User: A tryptophan on one of the target's strands sits in the site this nanobody covers. The target is a glyoxalase/fosfomycin resistance/dioxygenase domain-containing protein from leotiomyceta.

Target: MPLDHFSVIVPAAKLDGMVEFLISSLGHLGFKEHMRPIPTVIGMGDAMPFLWLYGAEAAEGDVATTQEKLIKMQHIAFTAENAEQVRAYHAAALKAGGTCNGAPGPRPQYHPGYYGAFVLDPVCGINVEVVCHSCVGEA

Starting nanobody: EVQLVESGGGLVQTGGSLRLSCTASGSILDFLVMGWYRQVPGTQYELVAGILNDGKIHYEDSVKGRFTISRDNAKNTLYLQMNSLKPEDTGMYYCAGLFLRSRRMSWGQGTQVTVSS

A model of the two together, with the target as the first chain:
Amino acid sequence: MPLDHFSVIVPAAKLDGMVEFLISSLGHLGFKEHMRPIPTVIGMGDAMPFLWLYGAEAAEGDVATTQEKLIKMQHIAFTAENAEQVRAYHAAALKAGGTCNGAPGPRPQYHPGYYGAFVLDPVCGINVEVVCHSCVGEA
Amino acid sequence: EVQLVESGGGLVQTGGSLRLSCTASGSILDFLVMGWYRQVPGTQYELVAGILNDGKIHYEDSVKGRFTISRDNAKNTLYLQMNSLKPEDTGMYYCAGLFLRSRRMSWGQGTQVTVSS
Repeated sequence: MPLDHFSVIVPAAKLDGMVEFLISSLGHLGFKEHMRPIPTVIGMGDAMPFLWLYGAEAAEGDVATTQEKLIKMQHIAFTAENAEQVRAYHAAALKAGGTCNGAPGPRPQYHPGYYGAFVLDPVCGINVEVVCHSCVGEA
Repeated sequence: EVQLVESGGGLVQTGGSLRLSCTASGSILDFLVMGWYRQVPGTQYELVAGILNDGKIHYEDSVKGRFTISRDNAKNTLYLQMNSLKPEDTGMYYCAGLFLRSRRMSWGQGTQVTVSS
């Protein structure tokens, strides 16, 4: 099951250095910056942005609140071959104690064949996704 | 399905004001980042102003103090108040958002802003 896309959180002050390192070390593989929707959120990858850097700013407040915010910025997605595998992931993840963060279904607003499910893990609350990109017309 | 629709563009004299609106067909709380982007004459889009889901705001240097980004969560609408407009602000302005859950971008169709001398 191939990795589809994921997030990496870094200190905001170190963000540009991280970008420079990744381009210098991976650029020969076609790795590049695709976009910065805002200066602290950067999409990188080859043909598609598959690595999302988030620059976390220095925290004010308690440690627990800061950790919770960083966990919400975490995301990892895996590719499935079909909608049945997406539904099976969601059912298994809920049985394992996860919290539904998006039921199996089409998301044509992303692209026509996008069929995904999202579950927050019961240990850390990280958003784990399984997606099929070739699921046109699935319910 | 979340769609973004911009409005409020137009022709305005130097020193004038416009207010752009971007209405989402669903909850704007679904976005990690929402922002206004402009395509100046040439080929590149640039961020004008952006807002993170936690409320942190960034402005492009040339618009600081003149433009204000804001949102109304109840109306699922993002705004850009543009004051003291200059001819250099002329361009096609796009509303866009990066979905928190999927890390996919959604773009509006754009609205033209033209600032005359």

Model: That is target W52, which meets the binder's CDR3 loop. Numbering runs sequentially along each chain, without an antibody scheme. All structures and binding effects here are computed, and none is measured. Each round mutates the best design so far, the template.

User: What happens to binding with L to F at position 52, K to L at position 56 and S to T at position 102?

Model: Predicted binding gets much weaker, so the template stays. Binder L52 rests on target I38, K56 forms a salt bridge with target E57, and S102 hydrogen-bonds to target H5 and Y110. The variant cannot be placed reliably, so its contacts are unknown.

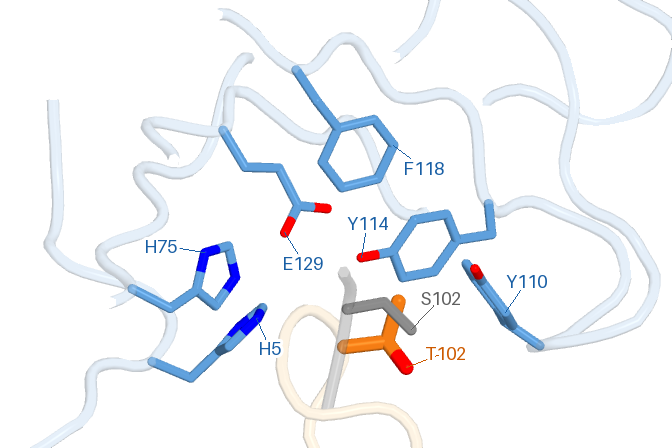
S to T at position 102 on the template's pose, with the old side chain gray, the new orange, and target residues including H5, Y110 and F118 blue. Throughout, dashed lines are the polar contacts of just the one model drawn; the text counts only contacts that most of the models share.

User: Do L to D at position 100, S to P at position 102 and R to N at position 104 weaken or strengthen the grip?

Model: They greatly weaken the predicted grip and are dropped. In the template, L100 grazes target K72 and R104 lies against target Y110. No dependable pose emerges. Proline may disturb the backbone bond to target H5, but its effect is not isolated.

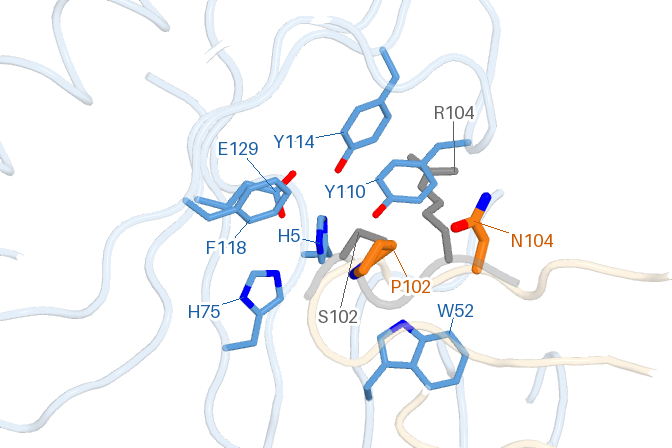
S to P at position 102 and R to N at position 104 on the template's pose, with target H5, W52 and Y110.

User: Any penalty from L to D at position 98, R to F at position 101 and R to V at position 103?

Model: Yes, a large predicted penalty, so none is kept. Binder L98 and R103 touch target W52, while R101 hydrogen-bonds to target H75, N101 and N127. The new arrangement is uncertain, though burying aspartate against tryptophan could be costly.

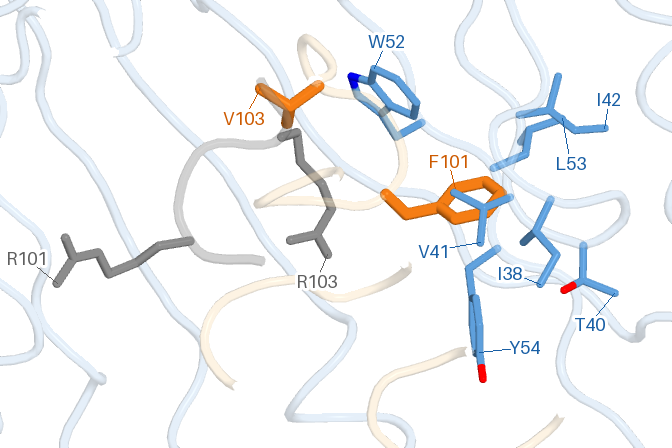
R to F at position 101 and R to V at position 103 on the template's pose, with target V41, W52 and Y54.

User: After L to I at position 52, H to Y at position 58 and L to M at position 98, how well does it bind?

Model: Less well, the prediction says, so the template stands. The old contacts at these positions persist, while Y58 adds a hydrogen bond to target T40 and M98 reaches target V41. The contacts do not explain the loss.

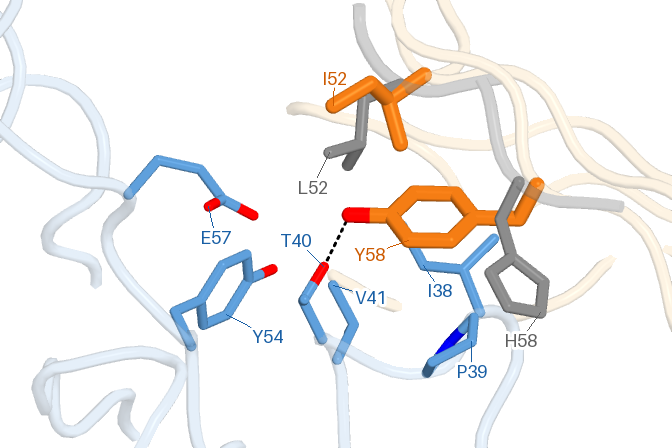
H to Y at position 58 and L to I at position 52, with target I38, P39 and T40.

User: If I introduce G to I at position 50, L to Y at position 52 and R to N at position 101, does binding go down?

Model: Yes, predicted binding drops sharply, and all are discarded. There is no trustworthy pose to inspect. The larger residues at 50 and 52 may crowd target I38, or asparagine may be too short to replace arginine against target N101 and F118.

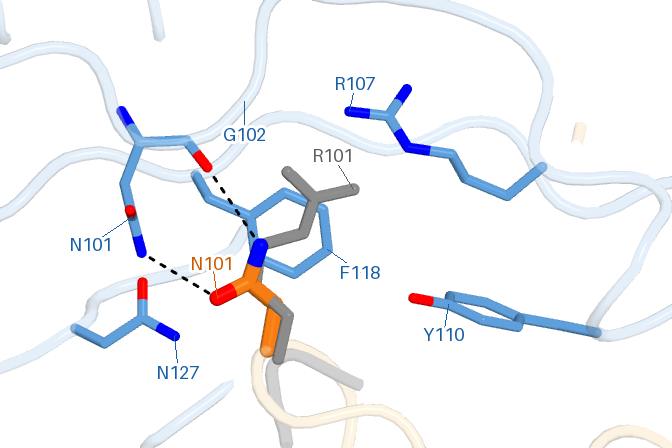
R to N at position 101, with target N101, F118 and N127.

User: How does binding shift, if at all, with D to E at position 30, H to Y at position 58 and R to F at position 103?

Model: Predicted binding shifts far upward, making this the template. Binder F103 gives up arginine's hydrogen bonds to target S7 and M73, but packs against both, stays against W52 and H75, and adds a backbone bond to W52. An uncharged ring plausibly suits this partly aromatic pocket. Binder Y58 bonds to target T40, and position 30 still has no lasting contact. No mutation can take sole credit.

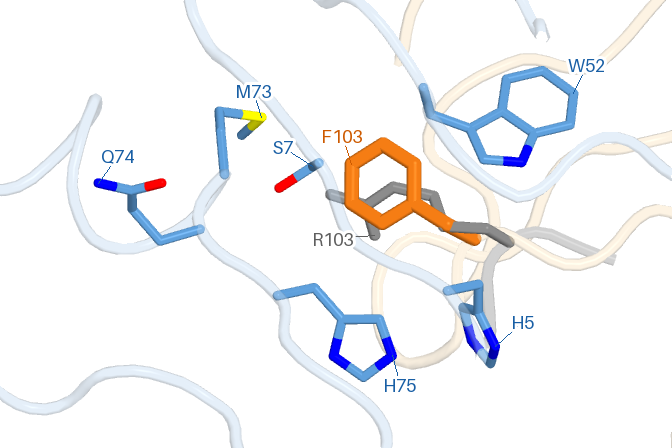
R to F at position 103, with target S7, W52, M73 and H75.

User: What happens with L to I at position 29, L to D at position 52 and F to D at position 99?

Model: Modelled binding gets weaker, so the template is unchanged. Binder F99 lies against target Q109 and Y110; aspartate hydrogen-bonds to Y110 but loses Q109. Position 29 stays off the target, D52 only brushes target I38, and Y58 loses its bond to target T40.

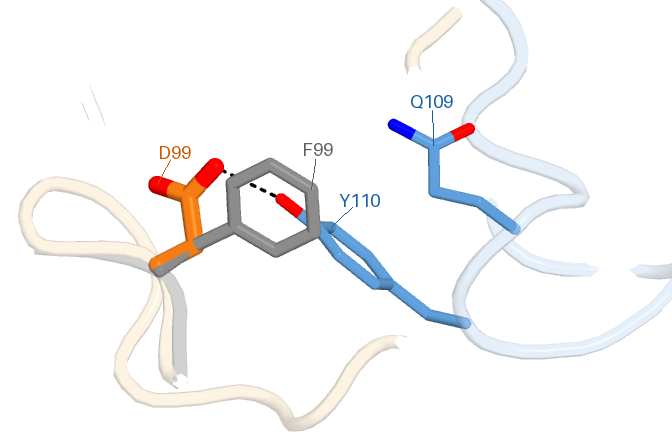
F to D at position 99, with target Q109 and Y110.

User: Does L to D at position 52 alone weaken or strengthen the grip?

Model: It strengthens the predicted grip and joins the template. The contacts do not show why: packing on target I38 fades, and binder E1 loses a backbone bond to target Q109. The previous round's loss therefore probably comes from position 29 or 99.

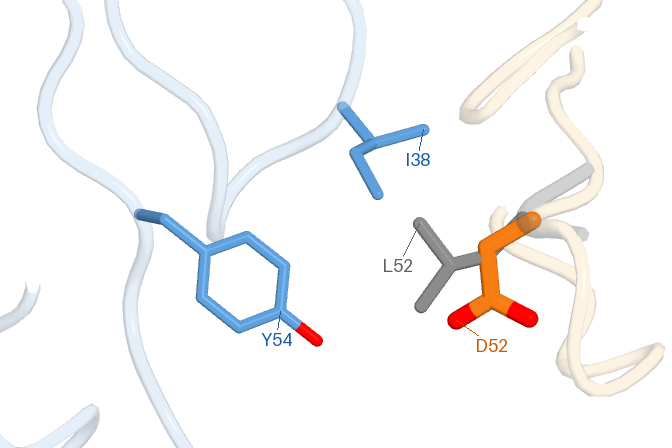
L to D at position 52, with target I38 and Y54.

User: Any penalty from L to I at position 32, G to K at position 50 and F to P at position 99?

Model: Yes, a heavy one is predicted, so none carries forward. The template's L32 touches target Y54 and M73, but the variant finds no convincing placement. Lysine may crowd target I38, and proline removes the ring lying against target Q109 and Y110.

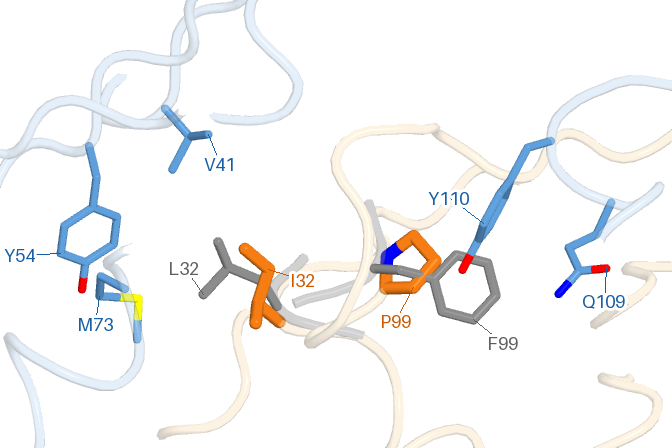
L to I at position 32 and F to P at position 99 on the template's pose, with target Y54, M73, Q109 and Y110.

User: After S to Y at position 27, how well does it bind?

Model: About as well as before, by prediction, so the template stays. Neither side chain holds a steady target contact, although binder V2 now touches target Q109.

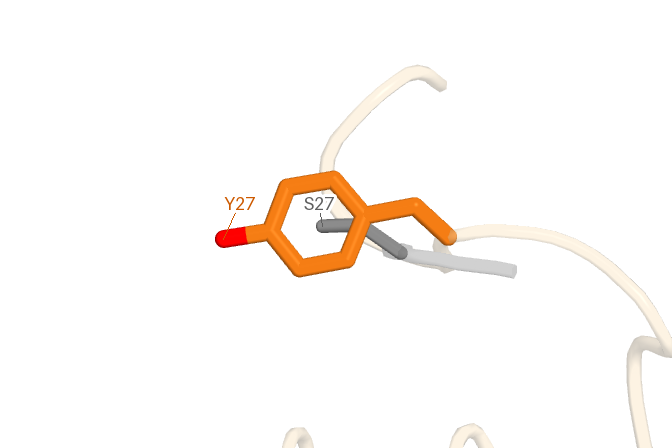
S to Y at position 27, with no target residue near enough to draw.

User: If I combine S to Y at position 27, L to I at position 29 and V to I at position 33, does binding go down?

Model: No, predicted binding goes up, and this becomes the template. Binder Y27 now reaches target Q109, and V2 meets target P108 and Q109. Binder I33 keeps target I38 but loses P37, which binder L98 picks up. Position 29 remains out of contact, and L32 leaves target Y54 and M73. Packing around target Q109 may help, but the gain belongs to the combination.

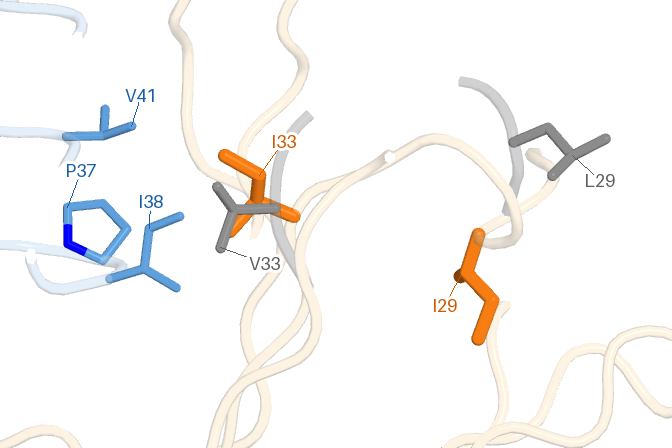
V to I at position 33 and L to I at position 29, with target P37, I38 and V41.

User: How does binding shift with F to L at position 99?

Model: Computed binding shifts far downward, so F99 stays. Leucine keeps target Y110 but loses Q109, as do binder V2 and Y27. Binder L32 and I33 regain earlier contacts, apparently without compensating. The ring seems to support packing along this target loop, consistent with the aspartate and proline rounds.

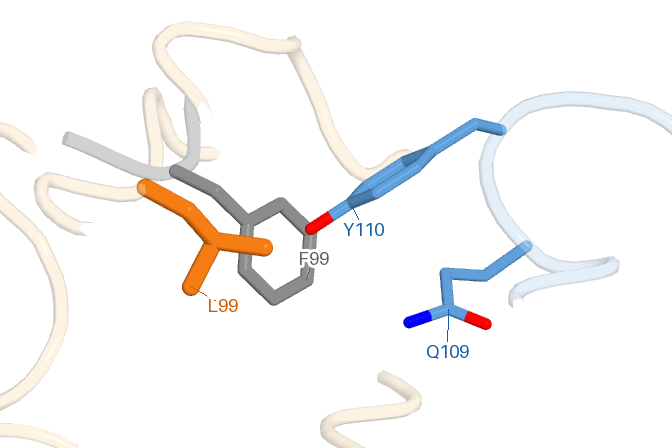
F to L at position 99, with target Q109 and Y110.

User: What happens if we go with R to Y at position 101?

Model: Predicted binding gets much weaker, so R101 remains. Tyrosine loses target N101 and F118, and the pose shifts, with hydrogen bonds now to target H5, K72 and H75. Arginine's reach and hydrogen bonding seem to matter despite the like charge of nearby target R107, which also fits the phenylalanine and asparagine rounds.

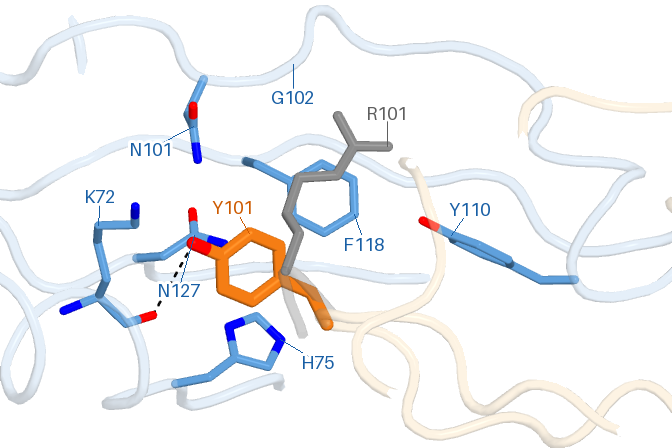
R to Y at position 101, with target K72, H75, N101 and F118.

User: Does R to H at position 104 weaken or strengthen the grip?

Model: It weakens the modelled grip and is not kept. Histidine still touches target Y110 and Y114, but loses target H5 and the hydrogen bond to target P49's backbone. It is probably too short to span them all.

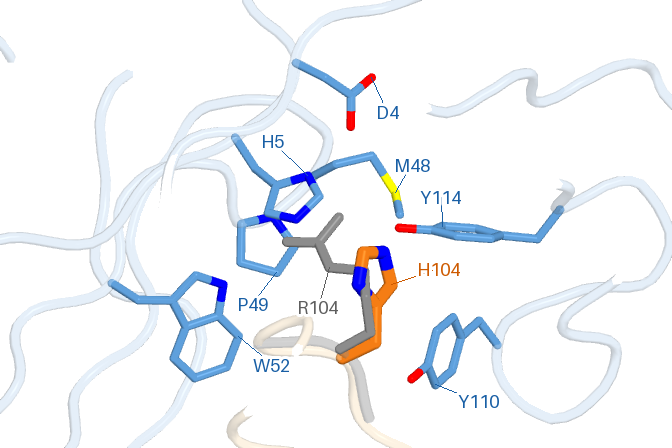
R to H at position 104, with target H5, P49, Y110 and Y114.

User: Any penalty from S to I at position 102?

Model: Yes, a penalty is predicted, so S102 stays. Isoleucine adds packing on target Y114 but loses hydrogen bonds to target Y110 and H75. New contacts elsewhere, including a salt bridge from binder D54 to target K69, apparently fall short. A small hydroxyl side chain seems to fit best, consistent with the threonine and proline rounds.

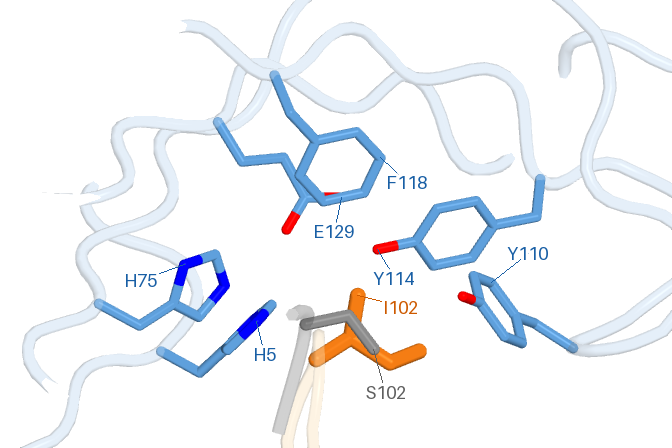
S to I at position 102, with target H75, Y110 and Y114.

User: Which design is best overall, and what does this target want?

Model: The round 11 design is best, with far stronger predicted binding than the start: EVQLVESGGGLVQTGGSLRLSCTASGYIIEFLIMGWYRQVPGTQYELVAGIDNDGKIYYEDSVKGRFTISRDNAKNTLYLQMNSLKPEDTGMYYCAGLFLRSFRMSWGQGTQVTVSS

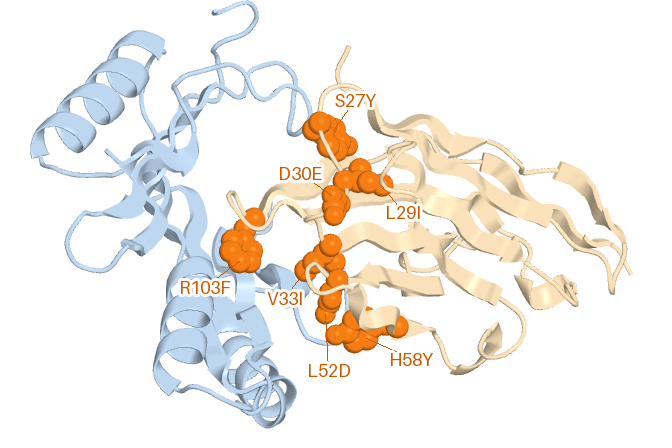
The final complex, with the target pale blue, the binder pale orange and the side chains that differ from the start as orange spheres.

The predictions favor an interface carried by CDR3. Single mutations support phenylalanine at 99 against target Q109 and Y110, arginine at 101 reaching target N101 and F118, serine at 102 bonding to target Y110, and arginine at 104 reaching target P49. Phenylalanine at 103 beside target W52 is favored too, though only as part of a combination.

Around that core, the best modelled design has tyrosine at 27 on target Q109, and isoleucine at 33 and tyrosines at 37 and 58 along the target's P37 to P39 loop. Aspartate is favored over leucine at 52. The predictions argue against shortening the arginines at 101 and 104, enlarging 102 or removing the ring at 99 and, less certainly, against bulk at 50 or proline in CDR3.